# Changing an antibody against a phage head-tail adaptor

The target is a phage head-tail adaptor from a marine sediment metagenome, possibly just one domain of the protein.

Target sequence: MGISTRFLNRDVEVKRLTYSGTPKKGVFGVVATFKGYLRPLTEVQASANGFQFGQGFSLLADESADIKESDEITIEGKKYKVQGVANHDRGGLQHKRAILSLPEKQ

The binder is an antibody Fv with a heavy chain (HC) and a light chain (LC).

Starting sequences: VH: EVQLVESGGGLVQPGGSLRLSCAASGFTISDYSIHWVRQAPGKGLEWVAEFDPDDDDTYYADSVKGRFTISADTSKNTAYLQMNSLRAEDTAVYYCARDVLRVGPSGIVRALQYWGQGTLVTVSS VL: DIQMTQSPSSLSASVGDRVTITCRASQSIDYALAWYQQKPGKAPKLLIYSASTLQSGVPSRFSGSRSGTDFTLTISSLQPEDFATYYCQQTDSDSWTFGQGTKVEIK

Predicted complex (target, then binder):
Amino acid sequence: MGISTRFLNRDVEVKRLTYSGTPKKGVFGVVATFKGYLRPLTEVQASANGFQFGQGFSLLADESADIKESDEITIEGKKYKVQGVANHDRGGLQHKRAILSLPEKQ
Amino acid sequence: EVQLVESGGGLVQPGGSLRLSCAASGFTISDYSIHWVRQAPGKGLEWVAEFDPDDDDTYYADSVKGRFTISADTSKNTAYLQMNSLRAEDTAVYYCARDVLRVGPSGIVRALQYWGQGTLVTVSS
Amino acid sequence: DIQMTQSPSSLSASVGDRVTITCRASQSIDYALAWYQQKPGKAPKLLIYSASTLQSGVPSRFSGSRSGTDFTLTISSLQPEDFATYYCQQTDSDSWTFGQGTKVEIK
Repeated sequence: MGISTRFLNRDVEVKRLTYSGTPKKGVFGVVATFKGYLRPLTEVQASANGFQFGQGFSLLADESADIKESDEITIEGKKYKVQGVANHDRGGLQHKRAILSLPEKQ
Repeated sequence: EVQLVESGGGLVQPGGSLRLSCAASGFTISDYSIHWVRQAPGKGLEWVAEFDPDDDDTYYADSVKGRFTISADTSKNTAYLQMNSLRAEDTAVYYCARDVLRVGPSGIVRALQYWGQGTLVTVSS
Repeated sequence: DIQMTQSPSSLSASVGDRVTITCRASQSIDYALAWYQQKPGKAPKLLIYSASTLQSGVPSRFSGSRSGTDFTLTISSLQPEDFATYYCQQTDSDSWTFGQGTKVEIK
């Protein structure tokens, strides 16, 4: 299978480990949803981030998107791991760019 | 006023090289993605490449990967297309264009909003 | 790559006619579609983006619509300056693709 198509304006679901209670207990659950644009990393970009080509992606989202390093992302049923998030500015219009990887096979 | 002016086209033999320039005015190129789109004589439009200023990412059509390199020089407000190993099928008018790319809470919009007038590249023996 | 199949390849029409041009995507592209007008010897001009949003300065006789993977550009009353070639373009994937174009000619 070779789906090379990337989709703009897709629903992004974010899951995160949070801690609460006494004693503190980790709960892994949905913390946000927002629209995002998923784009594959080039071979050079994937290598620079320690991925094999085809295993890394970037995600563009609004500055208000609640996405953080180590989050689990679901886009149209496929899961990704957030490896990092950077803020960018295009002439005063701030946005987020996240680097995603596919999870290890199981 | 947004303006894009292409230059550097000409006649070149197969296997040769050319560098096209896209001089931008009325906006800062580091704020927008710049694309190259080509049109062979009497034919339709074909997307060629994108330079995304977010982390200087580049993207290419399969037909040009490994032969063409898109780049930008923000100090000159100019984008470039380095074309190597040219083939007859690369003969076309080459346009540069500015992507509207807007990111917001309701999603992302993309389209080629402003275009230059094009520069002709002819690859012929 | 996403294939964009545009039809018809050409049409003849008179000033005042209602003209429709169709573009079909080979897979879902949501609303990520643009329409361009190109006159001979000139660069393309953006008419519509996001399937139905009119670009600033484009006359209101132009409109766009979506039904699934089928997209339509409509010119409600053709004017002399509208004789041109029209292209659709998907903007959903990084390998952007255009339809093959529709030439609108005077009858």

The site spans several strands and nearby loops. It includes basic residues (Arg6, Arg10, Arg39, Arg90, Arg97) and hydrophobic or aromatic ones (Phe7, Tyr37, Leu60, Leu93). Binder residues always carry HC or LC, and unprefixed residues belong to the target. Numbering runs sequentially along each chain.

All structures here are computer models, and every outcome is a prediction from scoring them, not a measurement. Each candidate is compared with the parent sequence, meaning the best design so far.

## HC Asp55→Glu and HC Gly107→Asn

HC Asp55 forms a salt bridge with Arg97, while HC Gly107 grazes Asn9 and Lys35. Changing both makes predicted affinity decrease sharply. No reliable binding pose emerges, so neither change can be singled out.

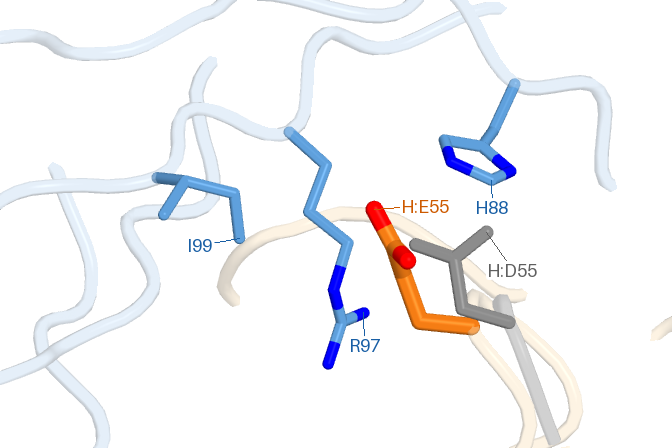
HC Asp55→Glu is overlaid on the parent's pose near His88, Arg97 and Ile99, with the old side chain gray, the new one orange and target residues blue. Here and below, any dashes link polar atoms that lie close in one sampled model; the text goes by what most predictions agree on, which may be fewer bonds.

## LC Asp92→Ser

In CDR-L3, LC Asp92 rests against Phe7, hydrogen-bonds to the Leu8 backbone and pairs with Arg10. The serine candidate is inferior by the score, and its placement is uncertain. Serine cannot make a salt bridge, which is a plausible cause.

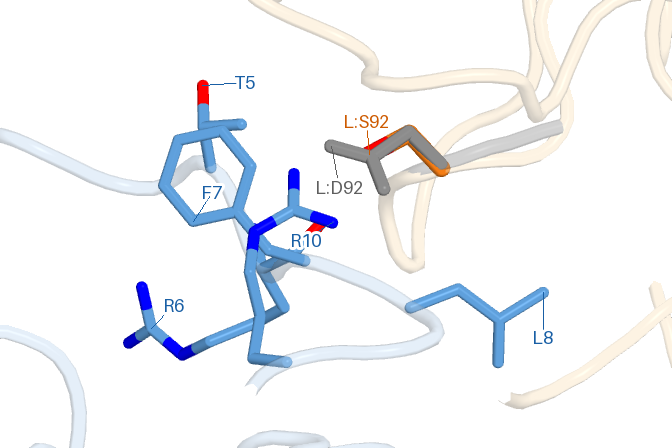
LC Asp92→Ser is overlaid on the parent's pose beside Phe7, Leu8 and Arg10.

## LC Asp30→Tyr

LC Asp30, in CDR-L1, only brushes Asn9. With tyrosine here, predicted affinity increases, and this becomes the parent sequence.

The ring lies against Arg10, and the tyrosine hydrogen-bonds to Glu76, probably helped by its longer reach. The pose also shifts, bringing HC Val103 against Leu60, Asp62 and Leu93, so part of the gain may arise there.

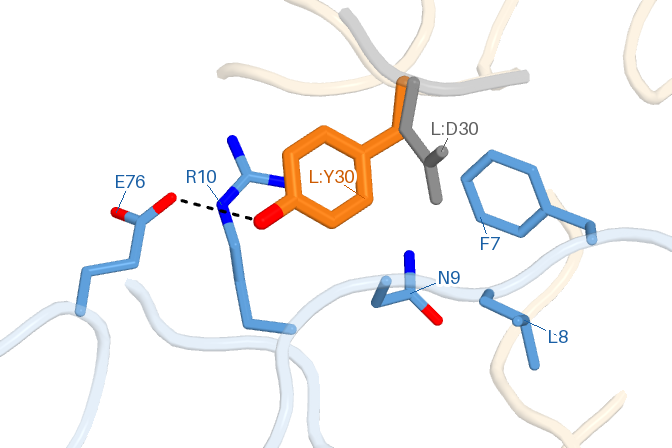
LC Asp30→Tyr is shown with Asn9, Arg10 and Glu76.

## HC Asp54→Gln

HC Asp54, in CDR-H2, bridges to both Arg90 and Arg97, hydrogen-bonds to His95 and touches His88. Glutamine proves far inferior by the score and leaves the pose unresolved. A longer, neutral side chain likely suits this basic cluster poorly.

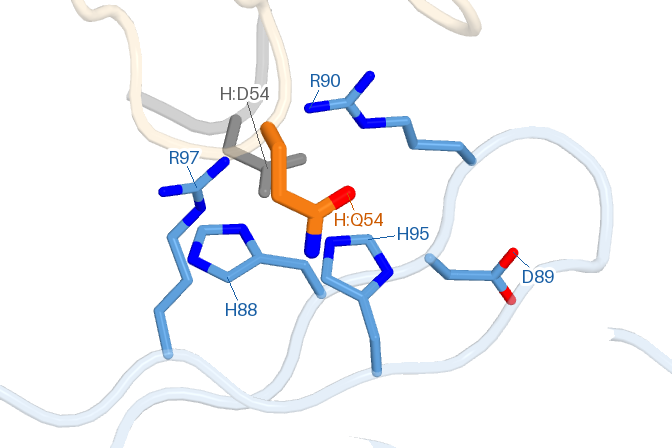
HC Asp54→Gln is overlaid on the parent's pose among His88, Arg90, His95 and Arg97.

## HC Ser33→Tyr

HC Ser33, in CDR-H1, hydrogen-bonds to Arg90. Predicted affinity decreases steeply with tyrosine. The model cannot place the antibody with confidence, perhaps because the ring needs more room than this position offers.

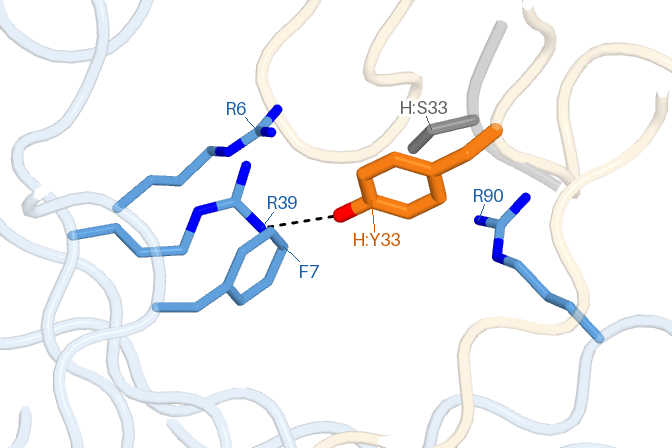
HC Ser33→Tyr is shown with Phe7, Arg39 and Arg90.

## HC Ile108→Leu and HC Arg110→Leu

In CDR-H3, HC Ile108 lies over Gly36 and Tyr37, with a backbone hydrogen bond to Asn9. HC Arg110 touches Tyr37 and sits near the like-charged Arg39. The double change is much inferior by the score, with no dependable pose. Any relief from charge repulsion seems outweighed, possibly by poorer packing on Tyr37.

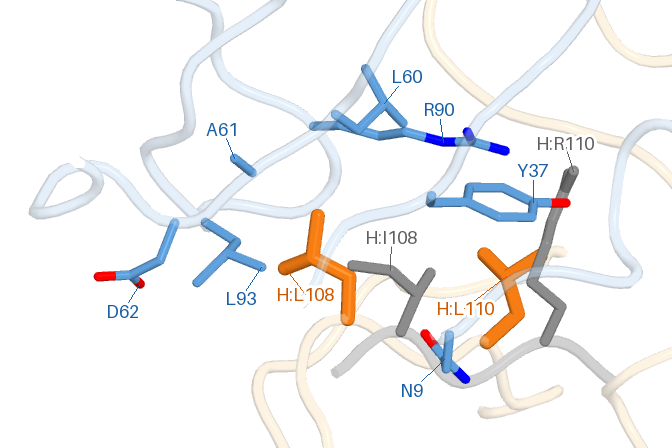
HC Ile108→Leu and HC Arg110→Leu are shown with Asn9, Tyr37 and Leu60.

## HC Ser106→Lys and HC Ile108→Leu

HC Ser106 skims Lys35, while HC Ile108 covers Gly36 and Tyr37. Predicted affinity decreases, and the binding mode is unclear. Leucine may fit less well than isoleucine, or the added lysine may repel Lys35. Neither is tested alone.

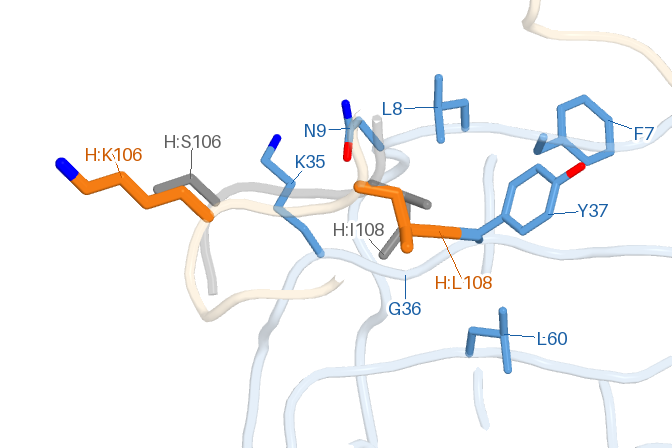
HC Ser106→Lys and HC Ile108→Leu are shown with Lys35, Gly36 and Tyr37.

## HC Leu101→Tyr and HC Val103→Ile

HC Leu101 makes only glancing contact with Leu60, Arg90 and Leu93. HC Val103 nestles against Leu60, Ala61, Asp62, Leu93 and His95. This candidate is superior by the score, and both changes carry forward.

In a shifted pose, HC Tyr101 presses against Tyr37, Leu60 and Arg90, while HC Ile103 keeps Leu60, Ala61 and His95. The larger side chains probably fill this partly hydrophobic surface better, though their contributions cannot be separated.

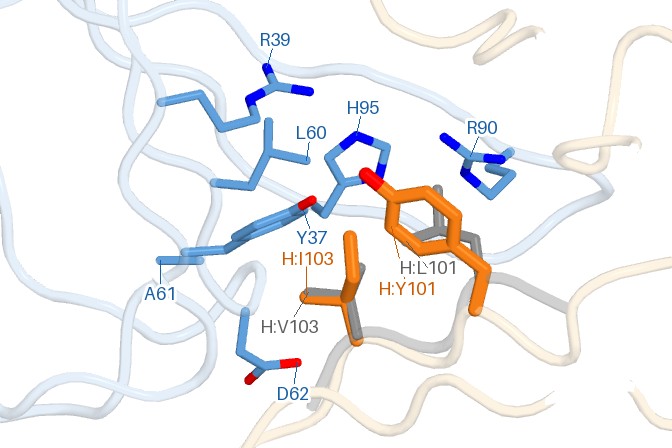
HC Leu101→Tyr and HC Val103→Ile are shown with Tyr37, Leu60, Ala61, Arg90 and His95.

## HC Asp55→Ser, HC Tyr101→Phe and LC Asp92→Thr

HC Asp55 now pairs with Arg39, and LC Asp92 with Arg10. HC Tyr101 contacts Tyr37, Leu60 and Arg90. With all three replaced, predicted affinity decreases.

HC Phe101 retains the ring's contacts, but both salt bridges disappear. The lost charges are the likelier explanation.

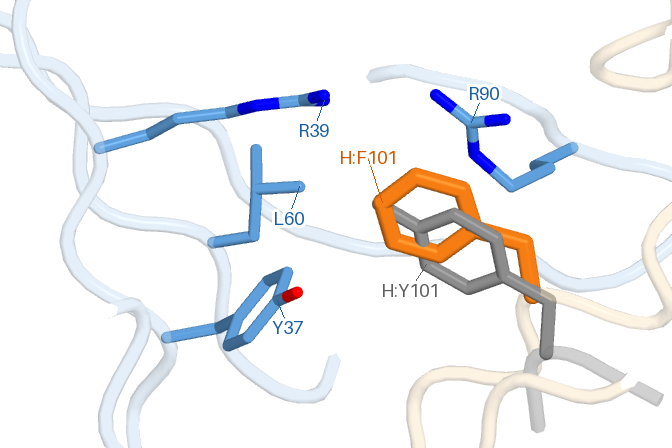
HC Tyr101→Phe is shown with Tyr37, Arg39, Leu60 and Arg90.

## HC Tyr32→Phe, HC Glu50→Arg and LC Tyr30→Asn

HC Tyr32 lightly touches Arg90, HC Glu50 pairs with Arg6, and LC Tyr30 engages Arg10 and Glu76. The result is inferior by the score.

HC Phe32 behaves much as before. HC Arg50 loses the salt bridge, and LC Asn30 gives up the Arg10 packing and the Glu76 bond. Either loss could account for the decline.

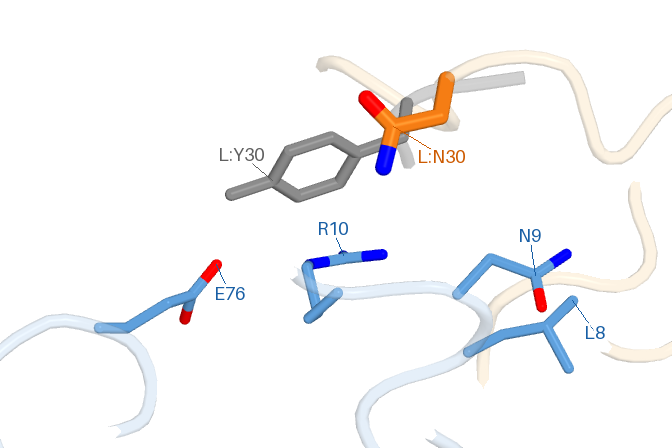
LC Tyr30→Asn is shown with Asn9, Arg10 and Glu76.

## HC Gly107→Asp, LC Tyr30→Asp and LC Asp92→Ile

HC Gly107 sits at the edge of Asn9 and Lys35. LC Tyr30 and LC Asp92 both engage Arg10, by packing and by charge respectively. Predicted affinity decreases greatly, and no trustworthy pose remains. Removing both partners of Arg10 may be responsible, though replacing the glycine could also strain CDR-H3.

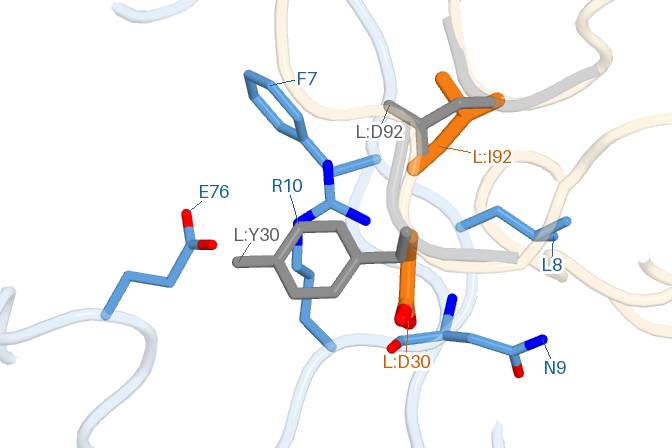
LC Tyr30→Asp and LC Asp92→Ile are overlaid on the parent's pose near Leu8, Arg10 and Glu76.

## HC Asp57→Arg, HC Tyr59→Gln and LC Asp94→Pro

HC Asp57 hardly reaches Thr42 and Gln45. HC Tyr59 leans on Arg6, while LC Asp94 contacts Thr5 and forms a salt bridge with Arg6. Predicted affinity increases, and all three changes join the parent sequence.

HC Arg57 lies against Phe7, Arg39 and Thr42 and hydrogen-bonds to the Pro40 backbone. LC Pro94 also meets Phe7, which HC Gln59 only grazes, and HC Asp54 gains bonds to Arg97. Together these contacts appear to outweigh the lost Arg6 bridges and the like charge beside Arg39.

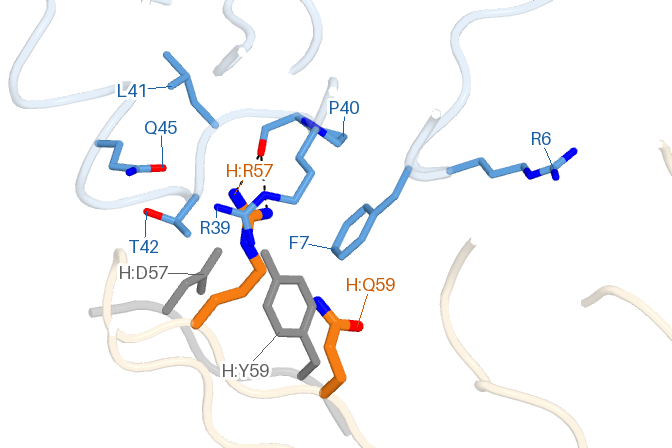
HC Asp57→Arg and HC Tyr59→Gln are shown with Phe7, Arg39, Pro40 and Thr42.

## HC Asp54→Ser, HC Arg102→Ser and LC Asp92→Gly

HC Asp54 pairs with Arg90 and Arg97, and LC Asp92 now with both Arg6 and Arg10. HC Arg102 has no consistent target partner. By the score, this candidate is far inferior.

HC Ser54 contacts Arg39 and Leu60 instead, HC Ser102 brushes Arg90, and LC Gly92 makes just a backbone bond to Leu8. Losing salt bridges at both ends of the site probably drives the drop.

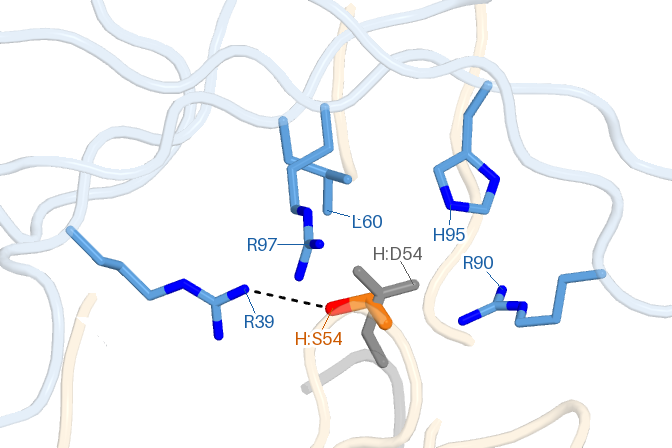
HC Asp54→Ser is shown with Arg39, Leu60, Arg90 and Arg97.

## HC Pro105→His, LC Ser93→Phe and LC Pro94→Trp

HC Pro105 rests on Asp62. LC Ser93 and LC Pro94 both touch Phe7, and the serine also hydrogen-bonds to its backbone. There is a large decrease in predicted affinity.

LC Phe93 contacts Arg6, LC Trp94 contacts Pro40, and HC His105 scarcely meets Asp62. HC Arg57 loses Phe7 too, suggesting that the bulky rings disrupt the fit around it.

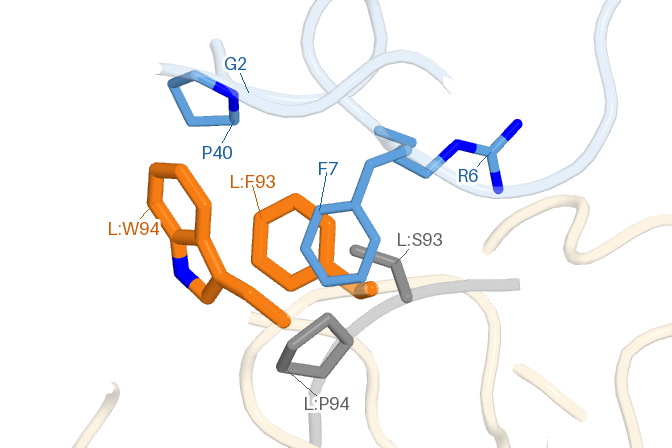
LC Ser93→Phe and LC Pro94→Trp are shown with Arg6, Phe7 and Pro40.

## HC Asp54→Asn

HC Asp54 links Arg90, His95 and Arg97, and asparagine offers nearly the same shape without the charge. The candidate is inferior by the score.

HC Asn54 hydrogen-bonds to Arg97 but loses both salt bridges and the His95 bond. Together with the glutamine and serine candidates, this points to negative charge as important here.

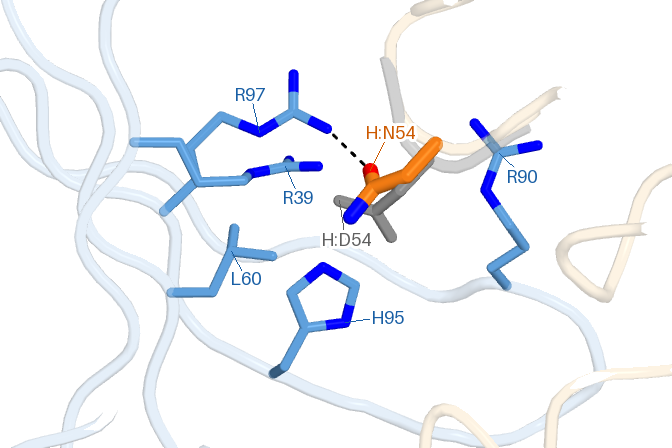
HC Asp54→Asn is shown with Arg90, His95 and Arg97.

## HC Ser106→Thr, HC Arg110→Tyr and LC Trp96→Leu

HC Ser106 lies loosely by Lys35, HC Arg110 hydrogen-bonds to Tyr37, and LC Trp96 sits against Phe7. Predicted affinity decreases substantially.

HC Thr106 stays peripheral, HC Tyr110 engages Arg6 and Leu8, and LC Leu96 no longer packs against Phe7. HC Tyr101 also leaves Tyr37. Poorer coverage of these two target rings is a likely cause.

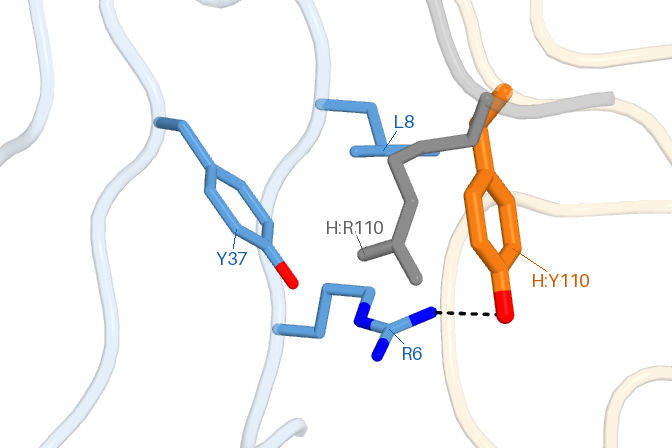
HC Arg110→Tyr is shown with Arg6, Leu8 and Tyr37.

## What this target wants

The best design combines HC Asp57→Arg, HC Tyr59→Gln, HC Leu101→Tyr, HC Val103→Ile, LC Asp30→Tyr and LC Asp94→Pro. It is far superior to the start by the score, with a confidently modelled interface.

Final sequences: VH: EVQLVESGGGLVQPGGSLRLSCAASGFTISDYSIHWVRQAPGKGLEWVAEFDPDDDRTQYADSVKGRFTISADTSKNTAYLQMNSLRAEDTAVYYCARDVYRIGPSGIVRALQYWGQGTLVTVSS VL: DIQMTQSPSSLSASVGDRVTITCRASQSIYYALAWYQQKPGKAPKLLIYSASTLQSGVPSRFSGSRSGTDFTLTISSLQPEDFATYYCQQTDSPSWTFGQGTKVEIK

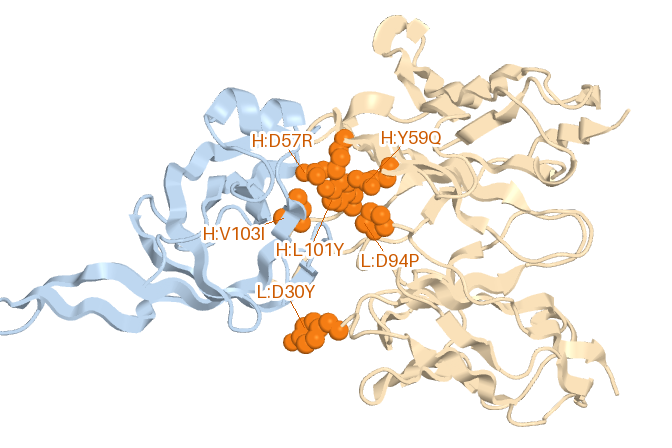
The final complex shows the target in pale blue, the binder in pale orange and the changed side chains as orange spheres.

The predictions favor aspartates facing the target's arginines: HC Asp54 for Arg90 and Arg97, and LC Asp92 for Arg6 and Arg10. Single changes support both, as they do LC Tyr30 against Arg10 and the small HC Ser33. In the final model, HC Asp52 and HC Asp55 also pair with Arg39.

The other preferences rest on combined changes. The predictions favor an aromatic ring at HC 101 against Tyr37 and Arg90, and branched hydrophobic residues at HC 103 and HC 108, over Leu60 and Tyr37 respectively. HC Arg110 adds a hydrogen bond to Tyr37. Phe7 is best surrounded by HC Arg57, the compact LC Ser93 and LC Pro94, and LC Trp96.

The predictions argue against neutralizing HC Asp54 or LC Asp92, putting large rings at HC 33 or LC 93 and 94, and giving up contacts with Phe7 and Tyr37. Acidity is not needed everywhere, however: the best design replaces three starting aspartates with residues that pack against the target.